# Designing a nanobody against acylphosphatase

The target is acylphosphatase: MNSIRVKLSVRGQVQGVGFRYFTRRTAEALCLTGWVRNCADGSVEAVLEGPEEAVSAALDDLRQGPAGGHVDALHCEKEPYRGEFDGFEVRF

The starting nanobody, numbered sequentially rather than by an antibody scheme: QLQLVESGGGLVQAGGSMRLSCAASRNIITFILGWHRQAPGKQRELVAKIGLFNANYADSVKGRFTISRDNTKNTVYLQMNSLKVEDTAVYYCAARLSGSESHYWGQGTQVTVSS

Here is the predicted structure of the unmutated complex.
Amino acid sequence: MNSIRVKLSVRGQVQGVGFRYFTRRTAEALCLTGWVRNCADGSVEAVLEGPEEAVSAALDDLRQGPAGGHVDALHCEKEPYRGEFDGFEVRF
Amino acid sequence: QLQLVESGGGLVQAGGSMRLSCAASRNIITFILGWHRQAPGKQRELVAKIGLFNANYADSVKGRFTISRDNTKNTVYLQMNSLKVEDTAVYYCAARLSGSESHYWGQGTQVTVSS
């Protein structure tokens, strides 16, 4: 299994528009693990772990985001896979 | 690797509706799925595409066509309402992985809209 880990930083109209819950919905549908949170600077931060193909599919949907928001930039950084999560959570 | 088979095309009167289906030979959950069309004498054009949740449409079909997917049946659909004569074309099902430029294509299904 070719599992990867990515760290995301998402900027735009991404807080208060359901972006965190869209991220959880997307990750859960693809059986990805990790977390998402709002940051004080207005961005959204996430970690996704799972099969590379599934992570890539999630990134495609997240770059567009939910209908009520607007993604200006999505920065993605690959990190060493850790297998440390047993689900996907919204963090506060 | 991936085979796509379209169905549901045919002859329909202008103003009518038609639903196209595309069956995939394997699980499609990680694919971006789409419908393209090619009218006589024209280049093949994107009609609609859908990721896991987000759909996008050509301006010419917005509000009239709806793309959807059923990942448990490995099937993608195109609901076409308020059909116009200019919607007449061969409609192709397409699939690709995120980050790939390469598409898998179906053989196409003819849609003919008569006035």

Every structure and binding outcome here is a computer prediction, not a measurement.

Round 1. The binder takes two mutations, I to M at position 32 in CDR1 and L to I at position 52 in CDR2. I32 rests against target D60, while L52 touches target T26 and L30 and hydrogen-bonds to D61 through its backbone. The variant is predicted to bind on par with the parent sequence, which stays in place. I52 keeps the leucine's contacts, as suits a similar hydrophobic side chain. M32 lets go of D60, but binder S98 gains a hydrogen bond there, perhaps compensating.

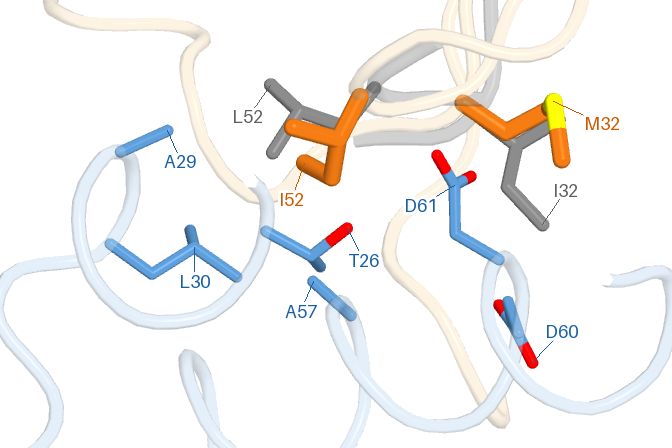
L to I at position 52 and I to M at position 32 near target T26, L30, D60 and D61, with old side chains gray, new ones orange and target residues blue. Only one of the repeated predictions is pictured each time, with dashes for its possible hydrogen bonds; the discussion ignores those that don't recur across predictions.

Round 2. CDR2 changes L to W at position 52, N to S at position 54 and N to I at position 56. L52 lies against target T26 and L30, N54 hydrogen-bonds to target D61 and G65, and N56 grazes Q64. After these mutations, the binder is predicted to show a large loss in affinity relative to the parent sequence. No reliable bound structure emerges. Tryptophan may crowd the site, or serine may be too short for asparagine's bonds.

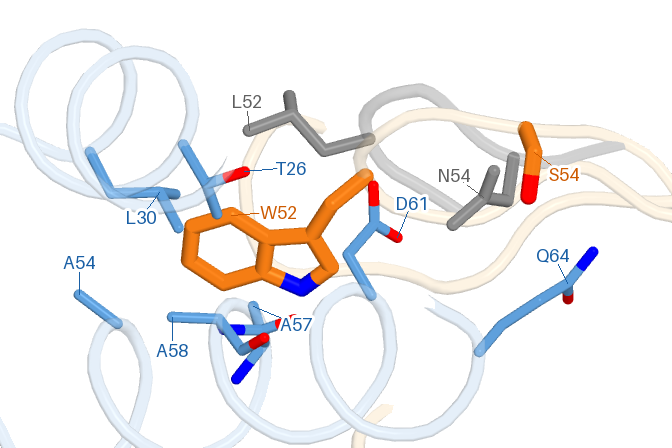
L to W at position 52 and N to S at position 54, overlaid on the parent's pose near target T26, L30, D61 and Q64.

Round 3. The mutations are R to K at position 26, T to Q at position 30 and F to Y at position 53. Binder R26 has no lasting contact, T30 hydrogen-bonds to target E53 and touches A54 and A57, and F53 nestles among target F22, R25, T26 and A29. Under these changes, predicted binding is far worse. The binder's placement is uncertain, though tyrosine's hydroxyl might fit poorly where the phenyl ring sits.

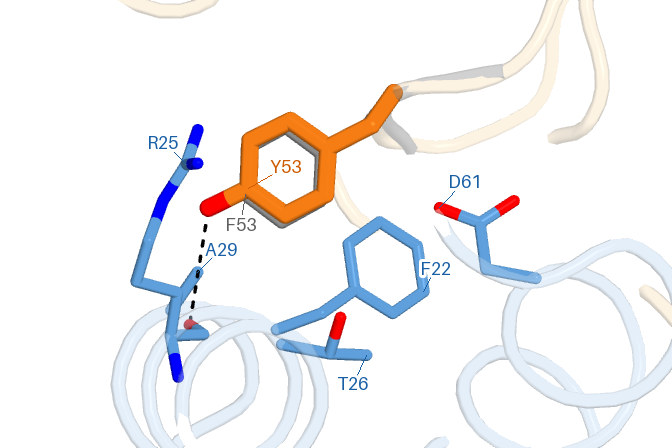
F to Y at position 53, with target F22, R25, T26, A29 and D61.

Round 4. Next come G to H at position 51 in CDR2 and L to K at position 97 in CDR3. G51 only brushes target D60 and D61, and L97 leans on target E53. This variant is predicted to bind more strongly, and it becomes the parent sequence. H51 now presses against D60 and K97 just reaches E53, while binder I32 loosens from D60 and L52 from T26. Histidine may fill space that glycine leaves empty, and lysine's positive charge may suit this acidic surface.

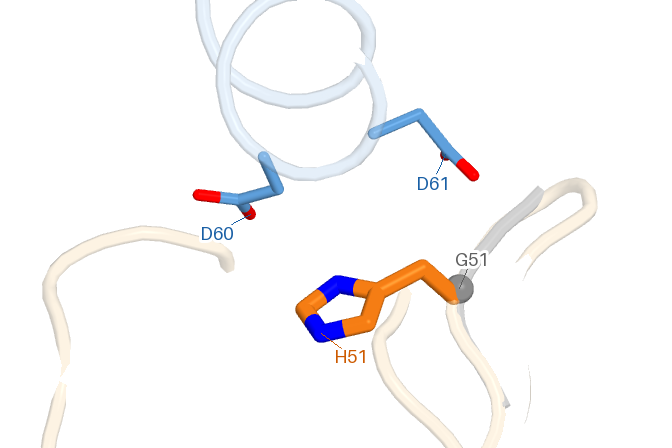
G to H at position 51, beside target D60 and D61.

Round 5. This round tries L to T at position 52, A to V at position 55 and S to E at position 98. L52 contacts target L30 and D61, A55 skims target Q64, and S98 in CDR3 hydrogen-bonds to target D60 and the backbone of S56. After the mutations, the binder is expected to lose much of its affinity. There is no dependable structure to inspect, but glutamate would plausibly be repelled by D60, and threonine offers L30 less hydrophobic surface.

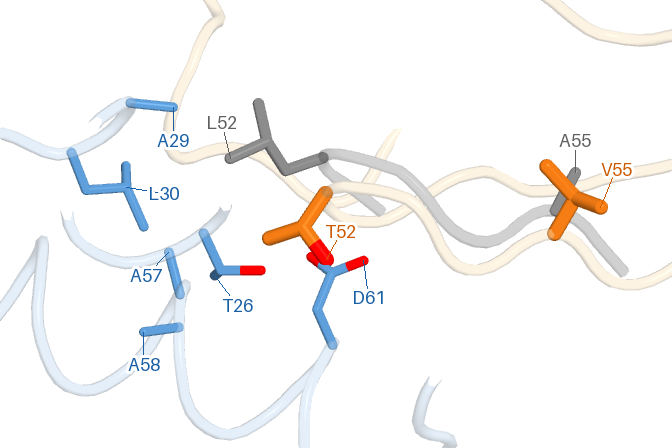
L to T at position 52 and A to V at position 55, overlaid on the parent's pose near target T26, L30 and D61.

Round 6. The binder changes F to I at position 53 and S to Q at position 98. These replace the ring beside target F22 and the hydroxyl beside target S56 and D60. Under this pair, modelled binding is much worse, with no clear docking position. Isoleucine may fail to cover the ring's broad footprint, or glutamine may be too long for serine's place.

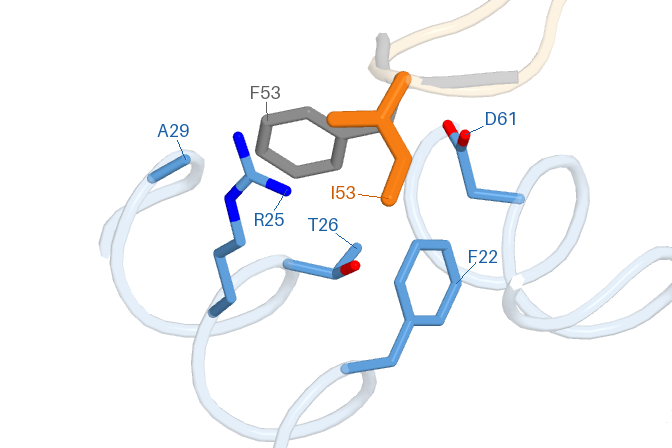
F to I at position 53, overlaid on the parent's pose among target F22, R25, T26 and A29.

Round 7. The mutations are T to K at position 30, K to R at position 97 and S to R at position 98. T30 sits against target E53 and A57, K97 lightly touches E53, and S98 bonds to S56 and D60. The variant is expected to bind far more weakly than the parent sequence. It cannot be placed with confidence. Positive charge complements an acidic helix in principle, but these long side chains may lack room.

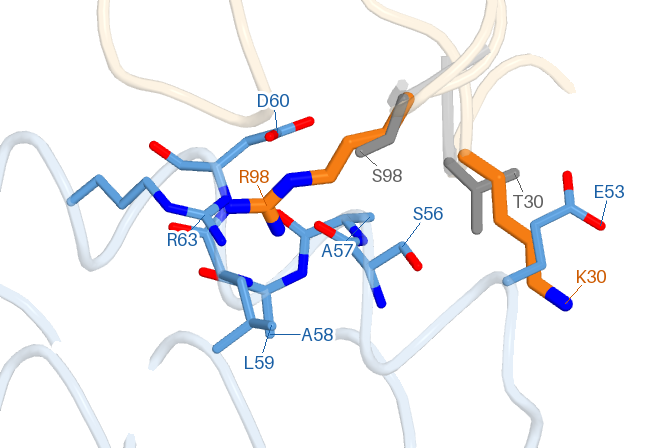
S to R at position 98 and T to K at position 30, overlaid on the parent's pose near target E53, S56, A57 and D60.

Round 8. This round combines F to Y at position 53, N to L at position 54 and S to A at position 98. F53 covers the patch around target F22, N54 bonds to target D61 and G65, and S98 bonds to S56 and D60. After these changes, the binder shows a steep drop in computed affinity. No trustworthy complex results. Leucine and alanine cannot form side-chain hydrogen bonds, a likely cost, and tyrosine's share cannot be separated out.

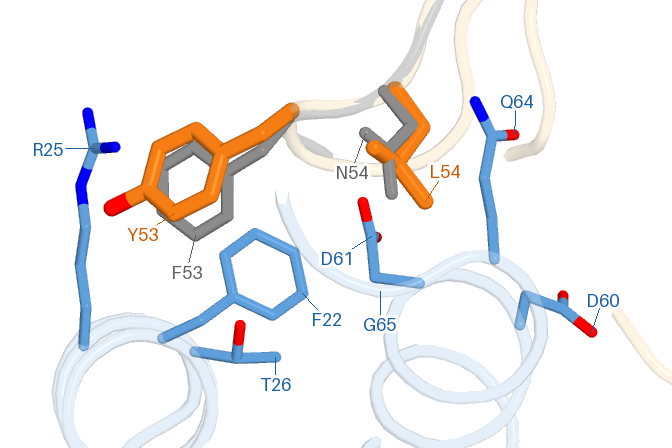
N to L at position 54 and F to Y at position 53, overlaid on the parent's pose near target F22, R25, D61 and G65.

Round 9. The binder takes I to Q at position 29, N to D at position 54 and N to T at position 56. I29 in CDR1 touches target L30, N54 bonds to D61 and G65, and N56 now hydrogen-bonds to target Q64. Under these mutations, binding is predicted to be far worse, and the bound arrangement is unresolved. One plausible cause is that aspartate removes a hydrogen-bond donor and puts a negative charge beside D61.

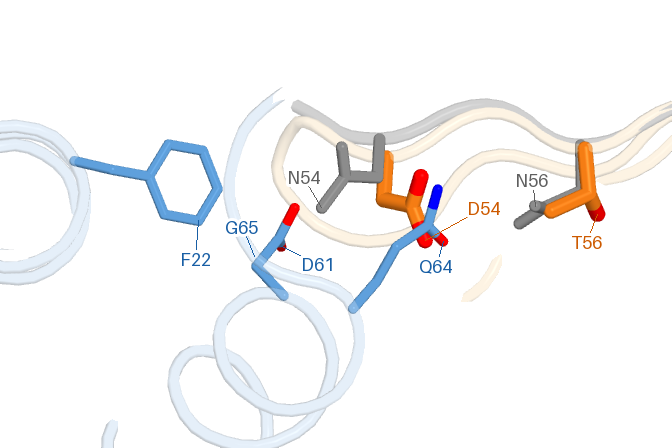
N to D at position 54 and N to T at position 56, with target F22, D61, Q64 and G65.

Round 10. CDR1 changes T to V at position 30 and I to V at position 32. T30 lies against target E53 and A57, while I32 hardly reaches D60. The double valine variant is predicted to bind more strongly, and it is carried forward as the parent sequence. The contacts are essentially unchanged, so they do not explain the gain. Valine resembles threonine with a methyl replacing the hydroxyl, which may suit the nonpolar A57.

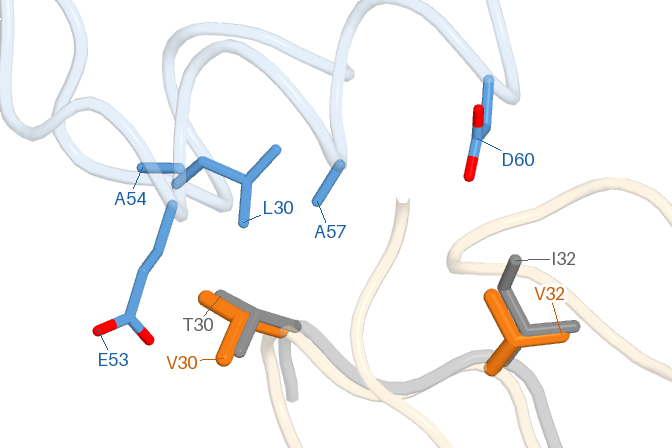
T to V at position 30 and I to V at position 32, with target E53, A54, A57 and D60.

Round 11. The mutations are H to S at position 51, S to R at position 100 and H to L at position 103. H51 rests on target D60, and the two CDR3 residues make no stable contact. After these changes, the binder is expected to gain affinity, and it becomes the parent sequence. S51 hydrogen-bonds to target D61, while R100 and L103 still have no steady partner. Binder I29, V32 and F53 settle against target L30, D60 and D61, respectively. The small serine may allow a closer fit, though R100 could also help through longer-range attraction.

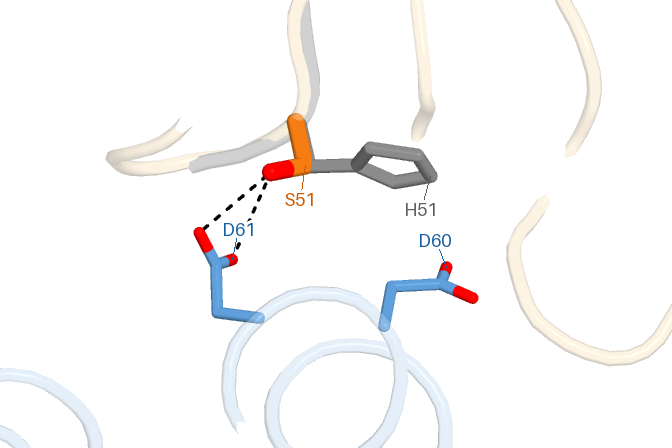
H to S at position 51, beside target D60 and D61.

Round 12. CDR2 changes S to N at position 51 and N to K at position 54. Both old residues hydrogen-bond to target D61, and N54 also touches Q64. Under this pair, predicted binding is much worse, with no convincing bound structure. The network around D61 probably depends on precise geometry, which lysine's favorable charge may not replace.

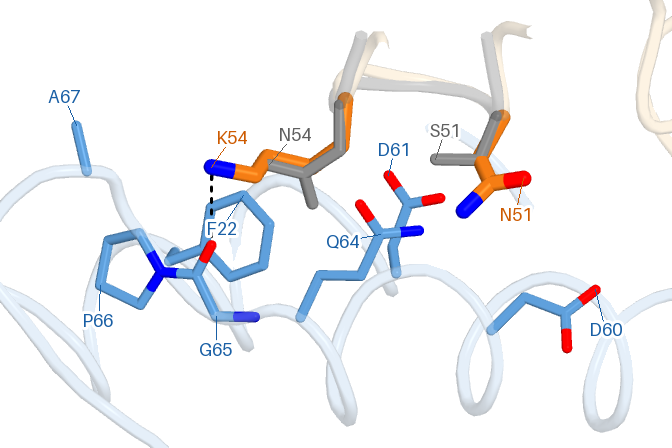
N to K at position 54 and S to N at position 51, with target D60, D61, Q64 and G65.

Round 13. This round tries I to G at position 29 and V to I at position 30. Binder I29 contacts target L30, and binder V30 contacts target E53 and A57. The variant is expected to bind far more weakly than the parent sequence. G29 only grazes the target, I30 keeps E53 but loses A57, and V32 slips off D60, although N54 gains a bond to Q64. Glycine likely sacrifices hydrophobic contact and loop rigidity, and isoleucine may be too bulky at position 30.

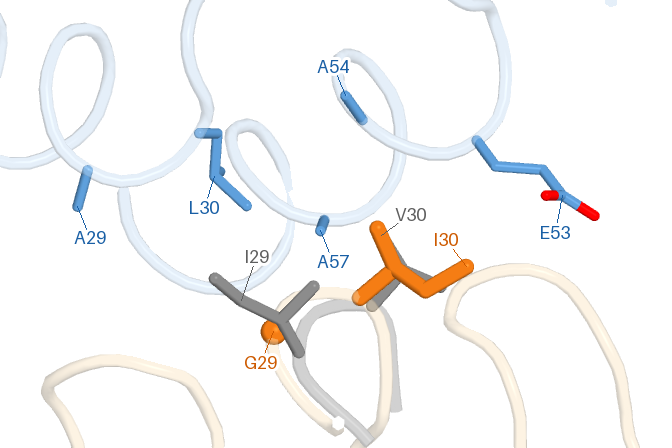
V to I at position 30 and I to G at position 29, with target L30, E53 and A57.

Round 14. The binder takes V to K at position 32, N to Q at position 56 and K to H at position 97. V32 touches target D60, N56 bonds to target Q64, and K97 by now forms a salt bridge with target E53. After these mutations, the binder is predicted to lose affinity relative to the parent sequence. All three positions keep their partners, but H97 makes a hydrogen bond in place of the salt bridge. Histidine is mostly neutral, so weaker charge pairing is a likely cause.

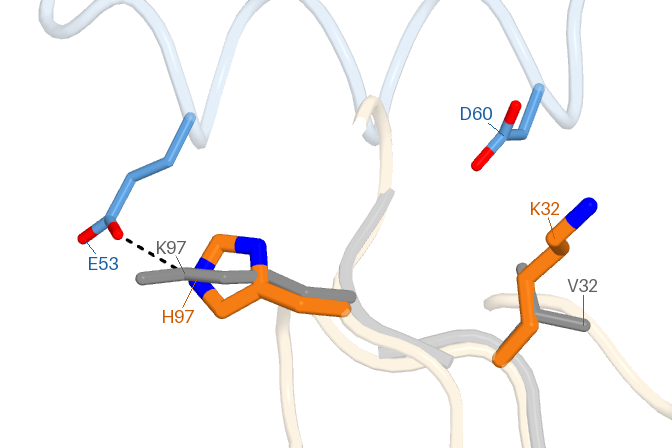
K to H at position 97 and V to K at position 32, with target E53 and D60.

Round 15. The mutations are S to R at position 51 and K to L at position 97. S51 hydrogen-bonds to target D61, and K97 pairs with E53. Under these changes, computed binding is worse. R51 lies across D60 and D61 and bonds to Q64 instead, while L97 touches E53 without a salt bridge. Binder V30 picks up A54, and V32 leaves D60. The new contacts apparently do not repay the lost polar ones.

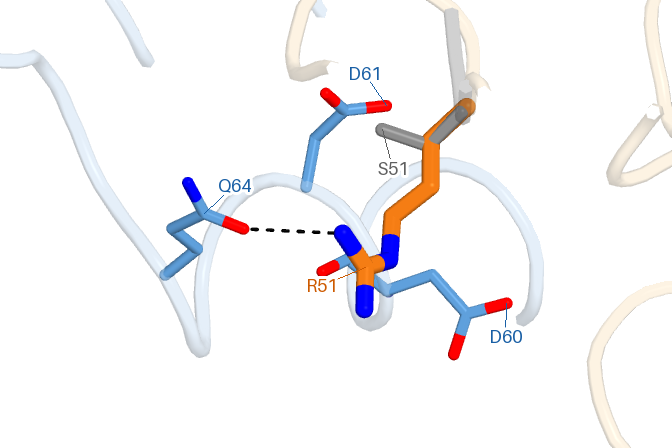
S to R at position 51, with target D60, D61 and Q64.

Round 16. CDR2 changes S to G at position 51 and F to S at position 53. S51 bonds to target D61, and F53 spans target F22, R25, T26, A29 and D61. This variant is predicted to bind much more weakly than the parent sequence. G51 has no stable contact, and S53 bonds to D61 but otherwise touches only F22. Binder I29, V32 and L52 lose contacts too. Since the starting design also has G51, the missing ring is the likelier main cause.

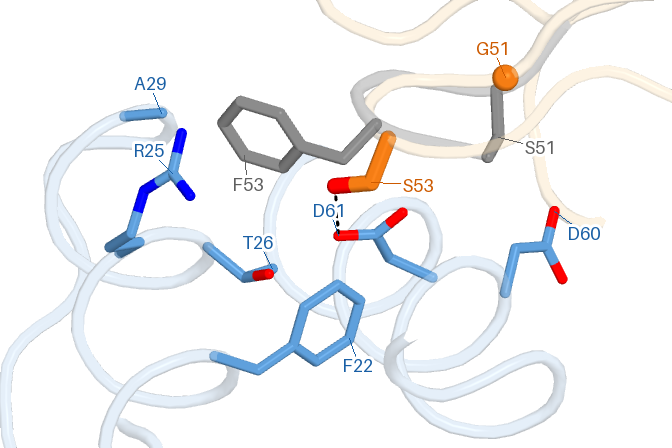
F to S at position 53 and S to G at position 51, with target F22, R25, T26, A29 and D61.

Round 17. The binder changes N to Y at position 56 and K to L at position 97. N56 hydrogen-bonds to target Q64, and K97 pairs with target E53. After these mutations, a large loss in affinity is expected. Y56 finds no steady partner, and L97 again touches E53 without a salt bridge. V30 gains A54, but V32 loses D60 and N54 loses its bond to the D61 backbone. The drop exceeds that of round 15, which shares L97, suggesting that tyrosine adds its own cost.

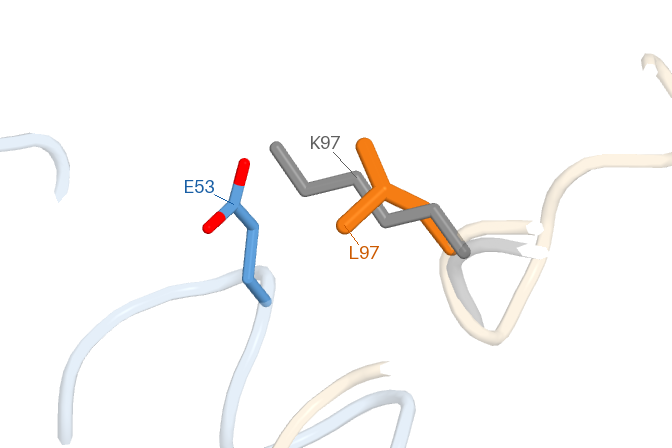
K to L at position 97, beside target E53.

The best design comes from round 11 and is predicted to bind far better than the start. It carries V30, V32, S51, K97, R100 and L103 as its changes: QLQLVESGGGLVQAGGSMRLSCAASRNIIVFVLGWHRQAPGKQRELVAKISLFNANYADSVKGRFTISRDNTKNTVYLQMNSLKVEDTAVYYCAARKSGRESLYWGQGTQVTVSS

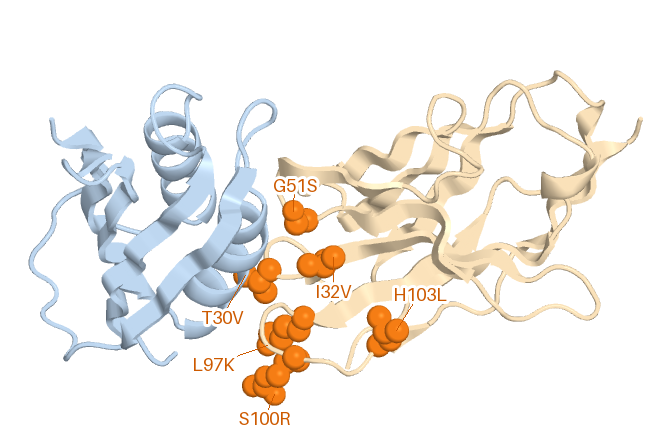
The final complex, with the target pale blue, the binder pale orange and the side chains that differ from the start as orange spheres.

What does acylphosphatase want from a binder? The predictions favor an interface centered on CDR2, with phenylalanine at position 53 covering target F22, R25, T26 and A29. Around it they favor short polar side chains, with S51 and N54 bonding to target D61 and N56 to target Q64. Hydrophobic residues at binder positions 29 and 52 cover target L30, and compact valines suit positions 30 and 32. In CDR3, the favored lysine at position 97 pairs with target E53, and serine at position 98 bonds to target D60.

The predictions disfavor variants that replace F53 or N54, enlarge positions 30 or 98, put acidic residues near target D60 and D61, or remove the charge at position 97. Because mutations always come in groups here, each single-position preference is an inference. Overall, positive charge appears useful on this acidic surface only where it leaves the close packing and hydrogen bonds intact.